# Mutating a minibinder against Acinetobacter peptidoglycan-associated lipoprotein

The surface we set out to cover lay on the peptidoglycan-associated lipoprotein of Acinetobacter: a stretch of strands and neighboring loops, with greasy and charged side chains mixed together. Across it sat a two-helix minibinder of 65 residues. All structures and binding outcomes here were computed, not measured.

The target: MNTIKYLALPLLTATLIMTGCASRKPAAEITTGTTPNSSTTVNTEGLSEDAALNTQNLAGASAKGVTAENKAFLAKRVVHFDYDSSELSNEDYQTLQAHAQFLKANANSKIALMGHTDERGTREYNMALGERRAKSVQSYLVTNGVASNQLEAVSYGKEMPINPGHDEAAWKENRRVELNYEAVPPLLK

The starting binder: NDSDIDYDEYYKRLIELMKNKIEETKNDKSLSEEEKDEYIKFYTRFFKMYKRQLKRYREWKKLLQ

Modelled complex:
């Protein structure tokens, strides 16, 4: 399906394509990273499905690829960033490695990578920074073998502060990428 | 640090944020009707997604108990 998926918030937040002022569509749809239309891989879901039918997947979750070792990292659904940075920490890599293993084992699993910033700076600057953060996560997952059609990178810039405060404690909470499964999340029991 | 996040509260805050953004969009006189429709579709998609994440988290927590 080659539907055009334009996210309205990025268009309006970036003051859309205001006639050459070059408000970019926020990177949300174009930051799916590689080939959003690519479904070229032969689907082996039939074999995986047989193994998954015996899991405790009553809510659409899958235990396939969930191990005692990776379970604690799979429970983490947010990674945080320092001010003006899109660099991942060693702990972030452990979290993302666990999600990569799960996503590879579950070709029908889909995850949204949602980049956010704190309030400082312009909207356009922060849309780009949120995109870089989401893309850093996406790139790590793709490098570790996750198919690009399982990933959607979205930037909110500074528009969706989970903590609306104006101090470092709030800003630290807002500088984040959320790992939000849209289909087939890990079953962590 | 991520191990300290109360994800039940985290997702509830995001759900409430999406609800507030939808209402703000409906009442924003500076937006055309087409712009309102696109924003509302966007916020509604993520409102539904955060509701699913909260439900799944709560089901997972029950399995741990």

## Y7E

We looked first at Y7E, and the predicted call was reduced binding. In the binder's first helix, Tyr7 had rested against the target's Lys76, Arg77 and Val78 and hydrogen-bonded to the Arg77 backbone. Glutamate might seem suited to such basic neighbors, but no reliable pose emerged, suggesting that the ring mattered more than charge. The starting design stayed.

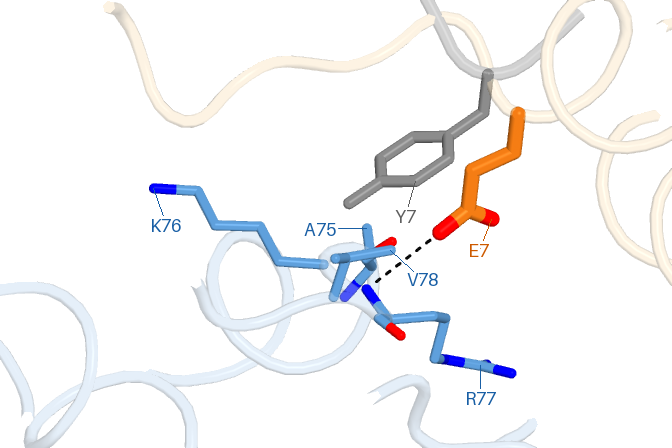
Y7E beside target Lys76, Arg77 and Val78, with the old side chain gray, the new one orange and the target blue. Only one of the repeated predictions is pictured each time, with dashes for its possible hydrogen bonds; the text follows the consensus of the predictions, so the two can differ.

## R52K and W60Y

As for R52K with W60Y, the binder ended up binding better in the prediction. In the second helix, Arg52 had lacked a steady partner, whereas lysine reached target Leu58. Tyr60 kept tryptophan's packing on target Ala75 and Leu188 and added Lys71, but lost a backbone hydrogen bond. The pose shifted, and neither mutation could take sole credit. Both were carried forward.

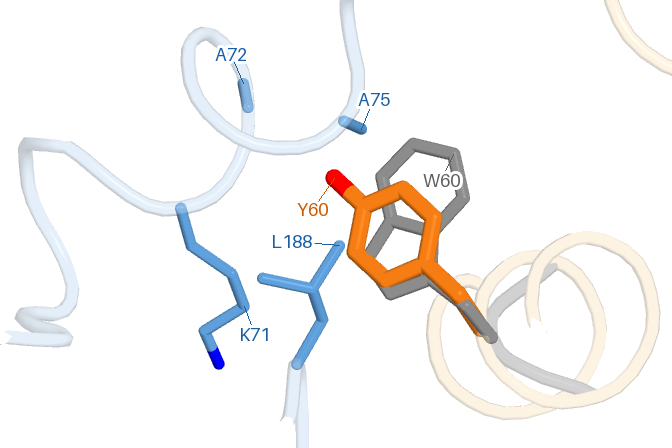
W60Y near target Lys71, Ala75 and Leu188, with the old binder overlaid on the new pose.

## Y10H and L31I

The predicted effect of Y10H with L31I, judged against the best design so far, was a reduction in binding. Tyr10 had packed on target Val78, Ile162 and Glu178 and hydrogen-bonded to Arg176 and Glu178. The shorter histidine met Met160 instead, in a different pose. Loop position 31 had no stable contact either way, so losing tyrosine was the likelier cause. Neither mutation was kept.

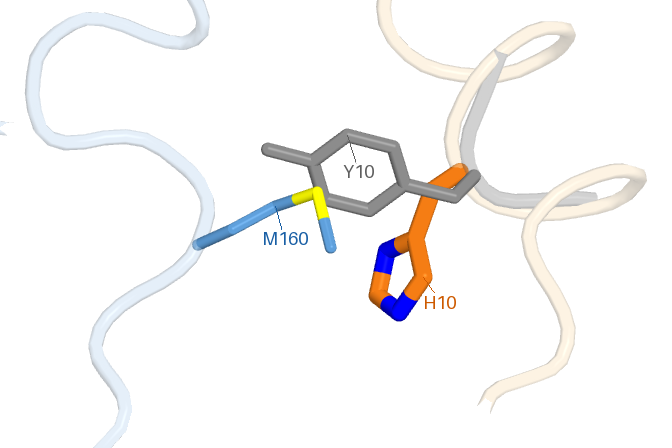
Y10H near target Met160, with the old binder overlaid on the new pose.

## K48Y and R56L

Relative to the best design so far, K48Y with R56L seemed to favor the modelled complex. Tyr48 found target Asp50 and Leu53, where lysine had held nothing. Arg56 had only grazed the target, while leucine settled against Leu58 and Pro185, plausibly a better nonpolar match. Binder Lys51 also gained a salt bridge to target Asp50, though Tyr10 lost its hydrogen bond to Glu178. We carried both forward.

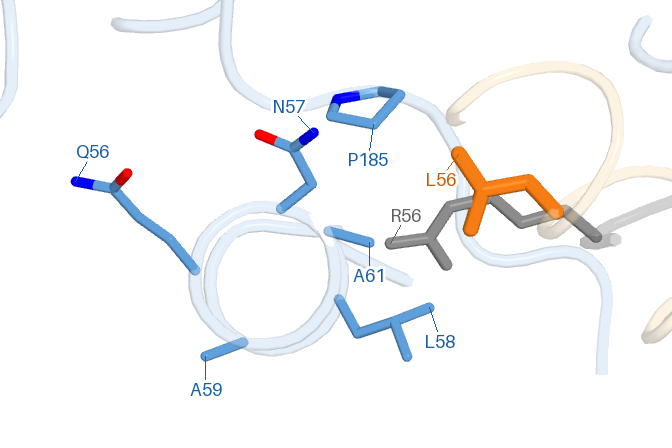
R56L beside target Leu58 and Pro185.

## Y39E and F46A

The Y39E and F46A mutations greatly boosted predicted affinity. In the second helix, position 39 traded contact with target Leu9 for a salt bridge to Arg123. Phe46 had leaned on target Met114, whereas alanine lay against Tyr156 and Met160. Binder Tyr10 regained Glu178, and Leu17 reached Pro161. Shedding bulk may have let the helices seat better, though the mutations were not tested separately. Both stayed.

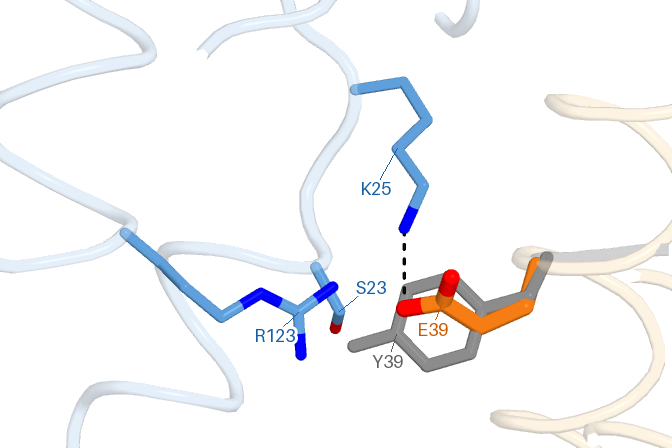
Y39E with target Ser23, Lys25 and Arg123, the old binder overlaid on the new pose.

## D2N

With the best design so far as baseline, D2N left predicted affinity about level. Aspartate and asparagine alike only brushed target His80, so this charge near the binder's tip apparently mattered little. Asp2 remained.

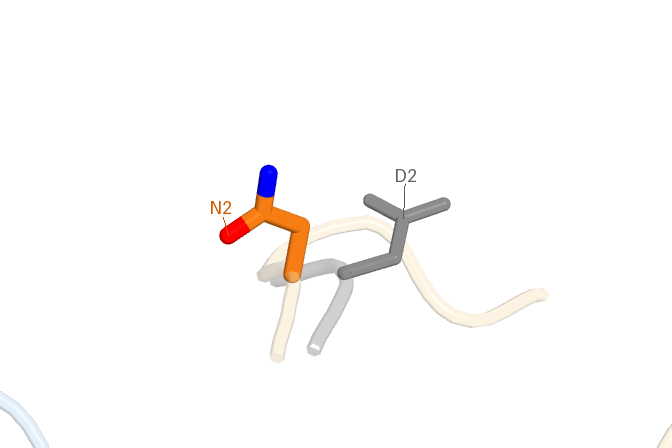
D2N, with no target residue near enough to draw.

## F42L and F47V

Next came F42L with F47V, and the predicted call was weaker binding. Binder Phe42 had packed against target Met127 and Tyr156; leucine offered just a backbone hydrogen bond to Tyr156. Position 47 lost a faint touch on Glu49, and binder Tyr43 lost its hydrogen bond to Glu159. The broad ring at 42 was probably the greater loss. Both phenylalanines stayed.

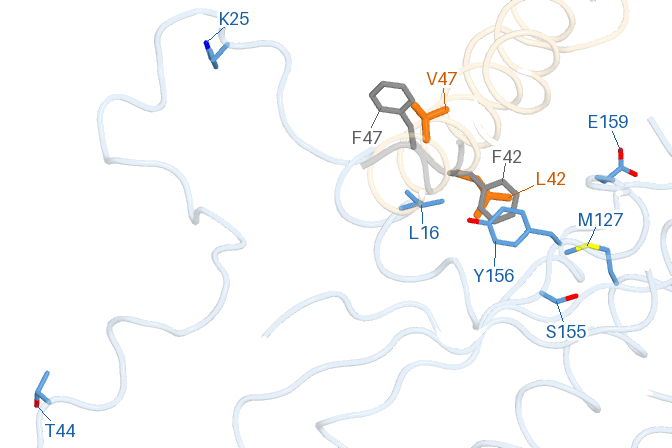
F42L and F47V, with target residues including Met127, Tyr156 and Glu159.

## M18G

As for M18G, the binder ended up with better predicted binding. Glycine, in the first helix, gave up most of methionine's contact with target Met160. But as the pose shifted, binder Tyr43 packed onto Glu159 and Met160, and the Ala46 backbone hydrogen-bonded to Tyr156. Glycine usually destabilizes helices, so perhaps the freed space outweighed that cost. It was carried forward.

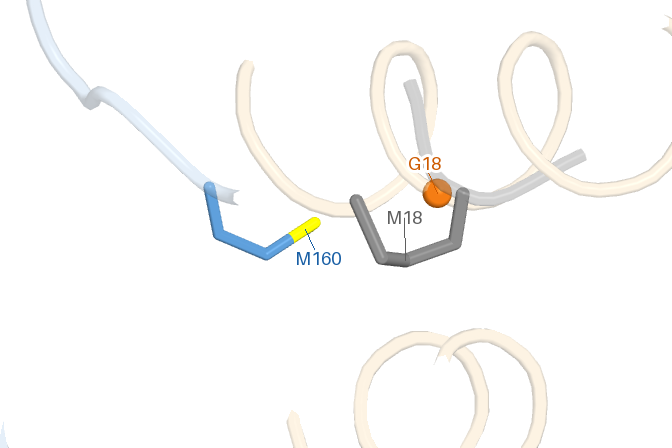
M18G beside target Met160.

## E33M and E59Q

The effect of E33M with E59Q on predicted binding was neutral. Position 33 never engaged the target steadily. Glu59 had packed on target Leu58 and hydrogen-bonded to its backbone; glutamine did neither, suggesting that those contacts were dispensable. We kept neither mutation.

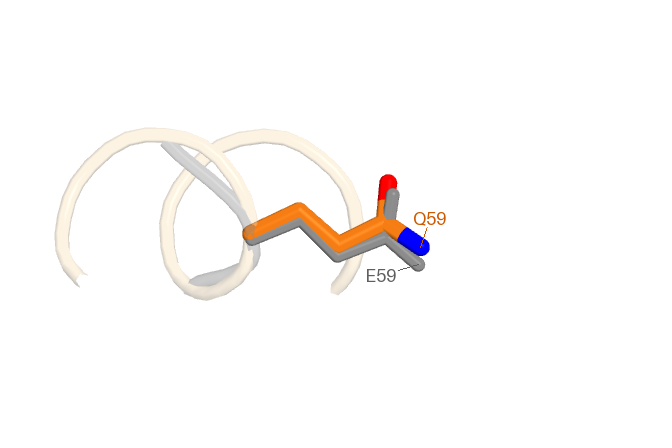
E59Q, with the old binder overlaid on the new pose and no target residue within drawing range.

## L31I and E39A

L31I with E39A seemed to leave modelled complex formation unaffected. Position 31 again had no partner. Alanine gave up the salt bridge to target Arg123, while binder Phe47 and Tyr48 picked up Leu47 and Gly46. Either the bridge contributed little or those contacts compensated. The best design so far stood.

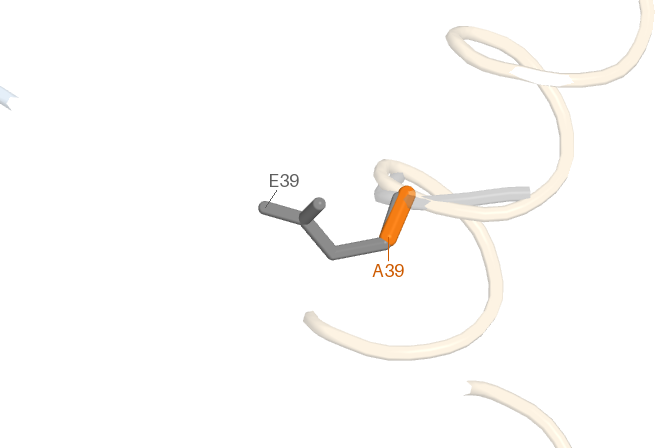
E39A, with the old binder overlaid on the new pose and no target residue close enough to show.

## Y48K and K52R

The Y48K and K52R mutations spared predicted affinity. By now Tyr48 only skimmed the target, as did its replacement. Lys52 had packed on target Gln56 and Glu182, bonding to the latter's backbone, while arginine made only glancing contact. Restoring both original residues thus cost little in this setting, but we did not adopt them.

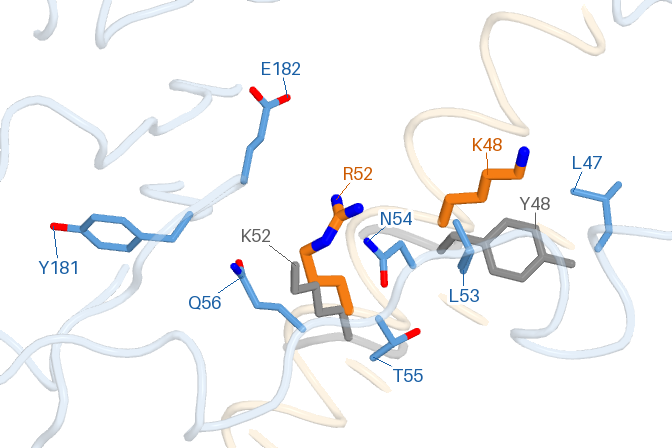
Y48K and K52R, with target residues including Leu47, Gln56, Tyr181 and Glu182.

## R45Y

Against the same baseline, R45Y held predicted affinity steady. Binder Arg45 had formed salt bridges with target Glu152 and Glu182. Tyrosine instead packed on Met114, Val154 and Tyr156 and hydrogen-bonded to Glu182, apparently an even trade of charge pairing for packing. Arg45 remained.

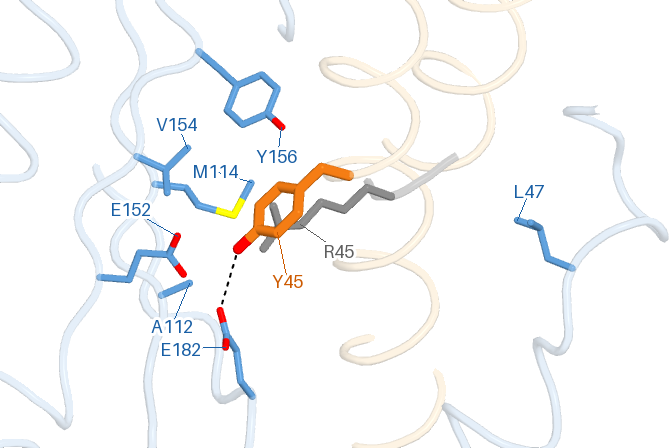
R45Y among target Met114, Glu152, Val154, Tyr156 and Glu182.

## L17V and K51R

We then looked at L17V with K51R, and the predicted call was little change. The shorter valine kept target Met160 but lost Pro161, while Arg51 just brushed Leu47, where lysine had no lasting contact. A salt bridge from binder Lys21 to Glu159 may have offset the lost packing. Neither mutation was kept.

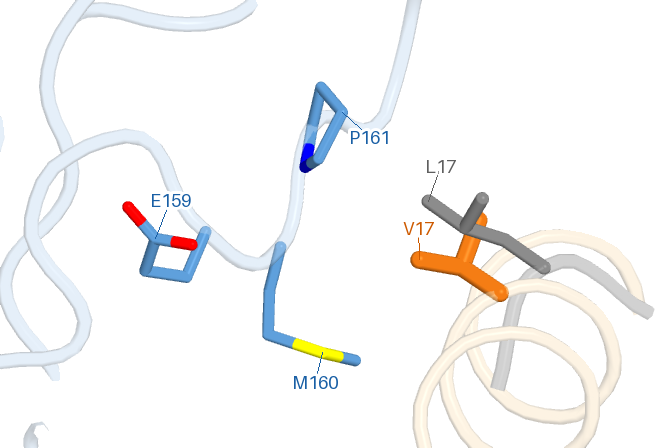
L17V beside target Glu159, Met160 and Pro161.

## L17F and E24D

As for L17F with E24D, the binder was predicted to bind about as well as before. Phenylalanine covered target Met160 and Pro161 just as leucine had, and position 24 stayed out of steady contact. Position 17 thus seemed to tolerate hydrophobic residues of several sizes. We passed over both mutations.

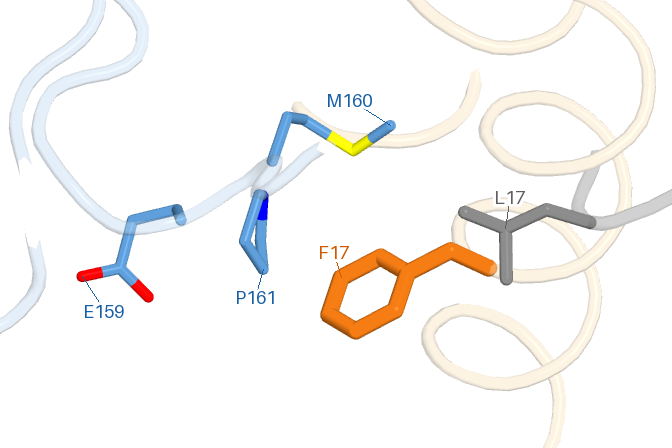
L17F beside target Glu159, Met160 and Pro161.

## L31M

The predicted effect of L31M on binding was neutral. Neither side chain in this binder loop engaged the target consistently, which probably explains the indifference. Leu31 stayed.

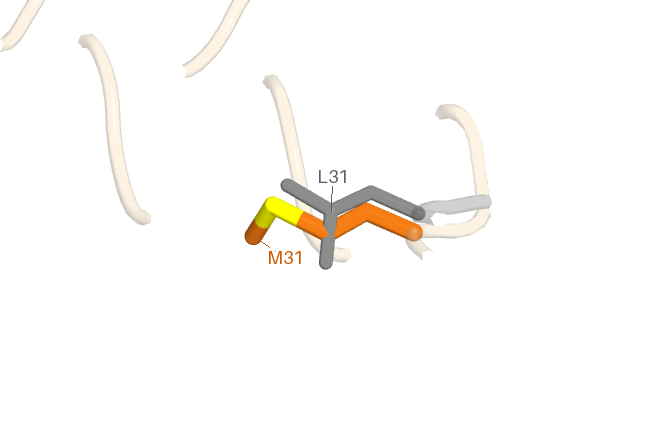
L31M, with the old binder overlaid on the new pose and no target residue near enough to draw.

## E35A and Y50P

Relative to the best design so far, E35A with Y50P seemed to strongly disfavor the modelled complex. Position 35 had no steady partner before or after. Binder Tyr50 had packed on target Met114, Met160 and Glu178 and hydrogen-bonded to Glu178. Proline lost all of this and could also kink the helix, making it the likely cause. Both mutations were dropped.

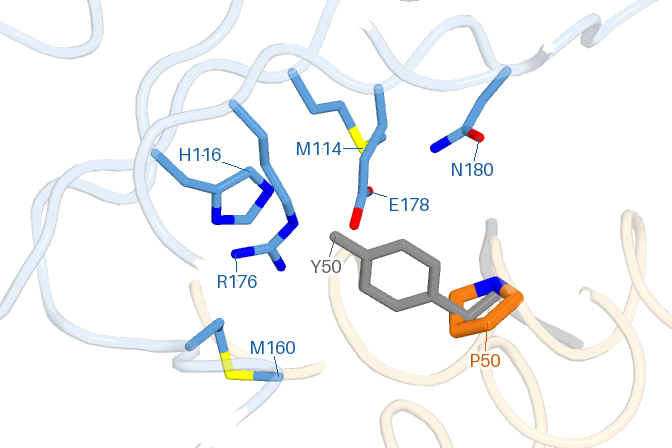
Y50P facing target Met114, Met160 and Glu178.

## What this target wants

The best design overall carried M18G, Y39E, F46A, K48Y, R52K, R56L and W60Y. It was predicted to bind far better than the start, with a confidently modelled interface.

Its sequence: NDSDIDYDEYYKRLIELGKNKIEETKNDKSLSEEEKDEEIKFYTRAFYMYKKQLKLYREYKKLLQ

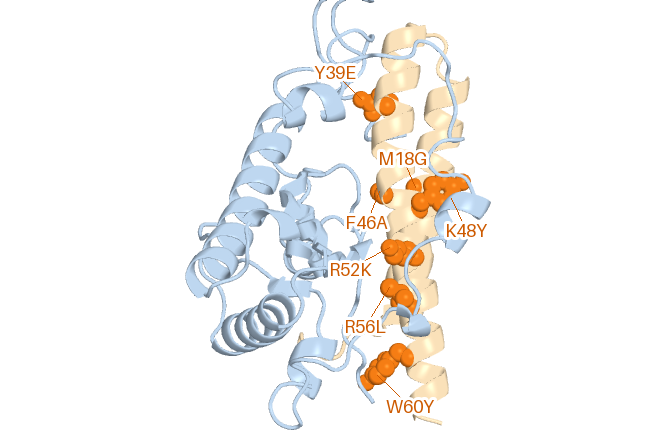
The final complex, with the target pale blue, the binder pale orange and the mutated side chains as orange spheres.

The predictions favored tyrosines at binder positions 7, 10 and 50, combining packing with hydrogen bonds along target Arg77, Val78, Arg176 and Glu178. They also favored aromatic rings at 42 and 43 against target Tyr156 and Glu159. Around target Met160, they favored hydrophobic residues at binder positions 14 and 17, with small ones at 18 and probably 46. Leucine at 56 appeared to suit target Pro185.

Individual salt bridges looked negotiable: position 45 accepted arginine or tyrosine, and 39 accepted alanine. Substitutions at the binder's tip or in its connecting loop offered little. The predictions argued against replacing the rings at 7, 10, 42 and 50, above all with proline in the middle of the second helix.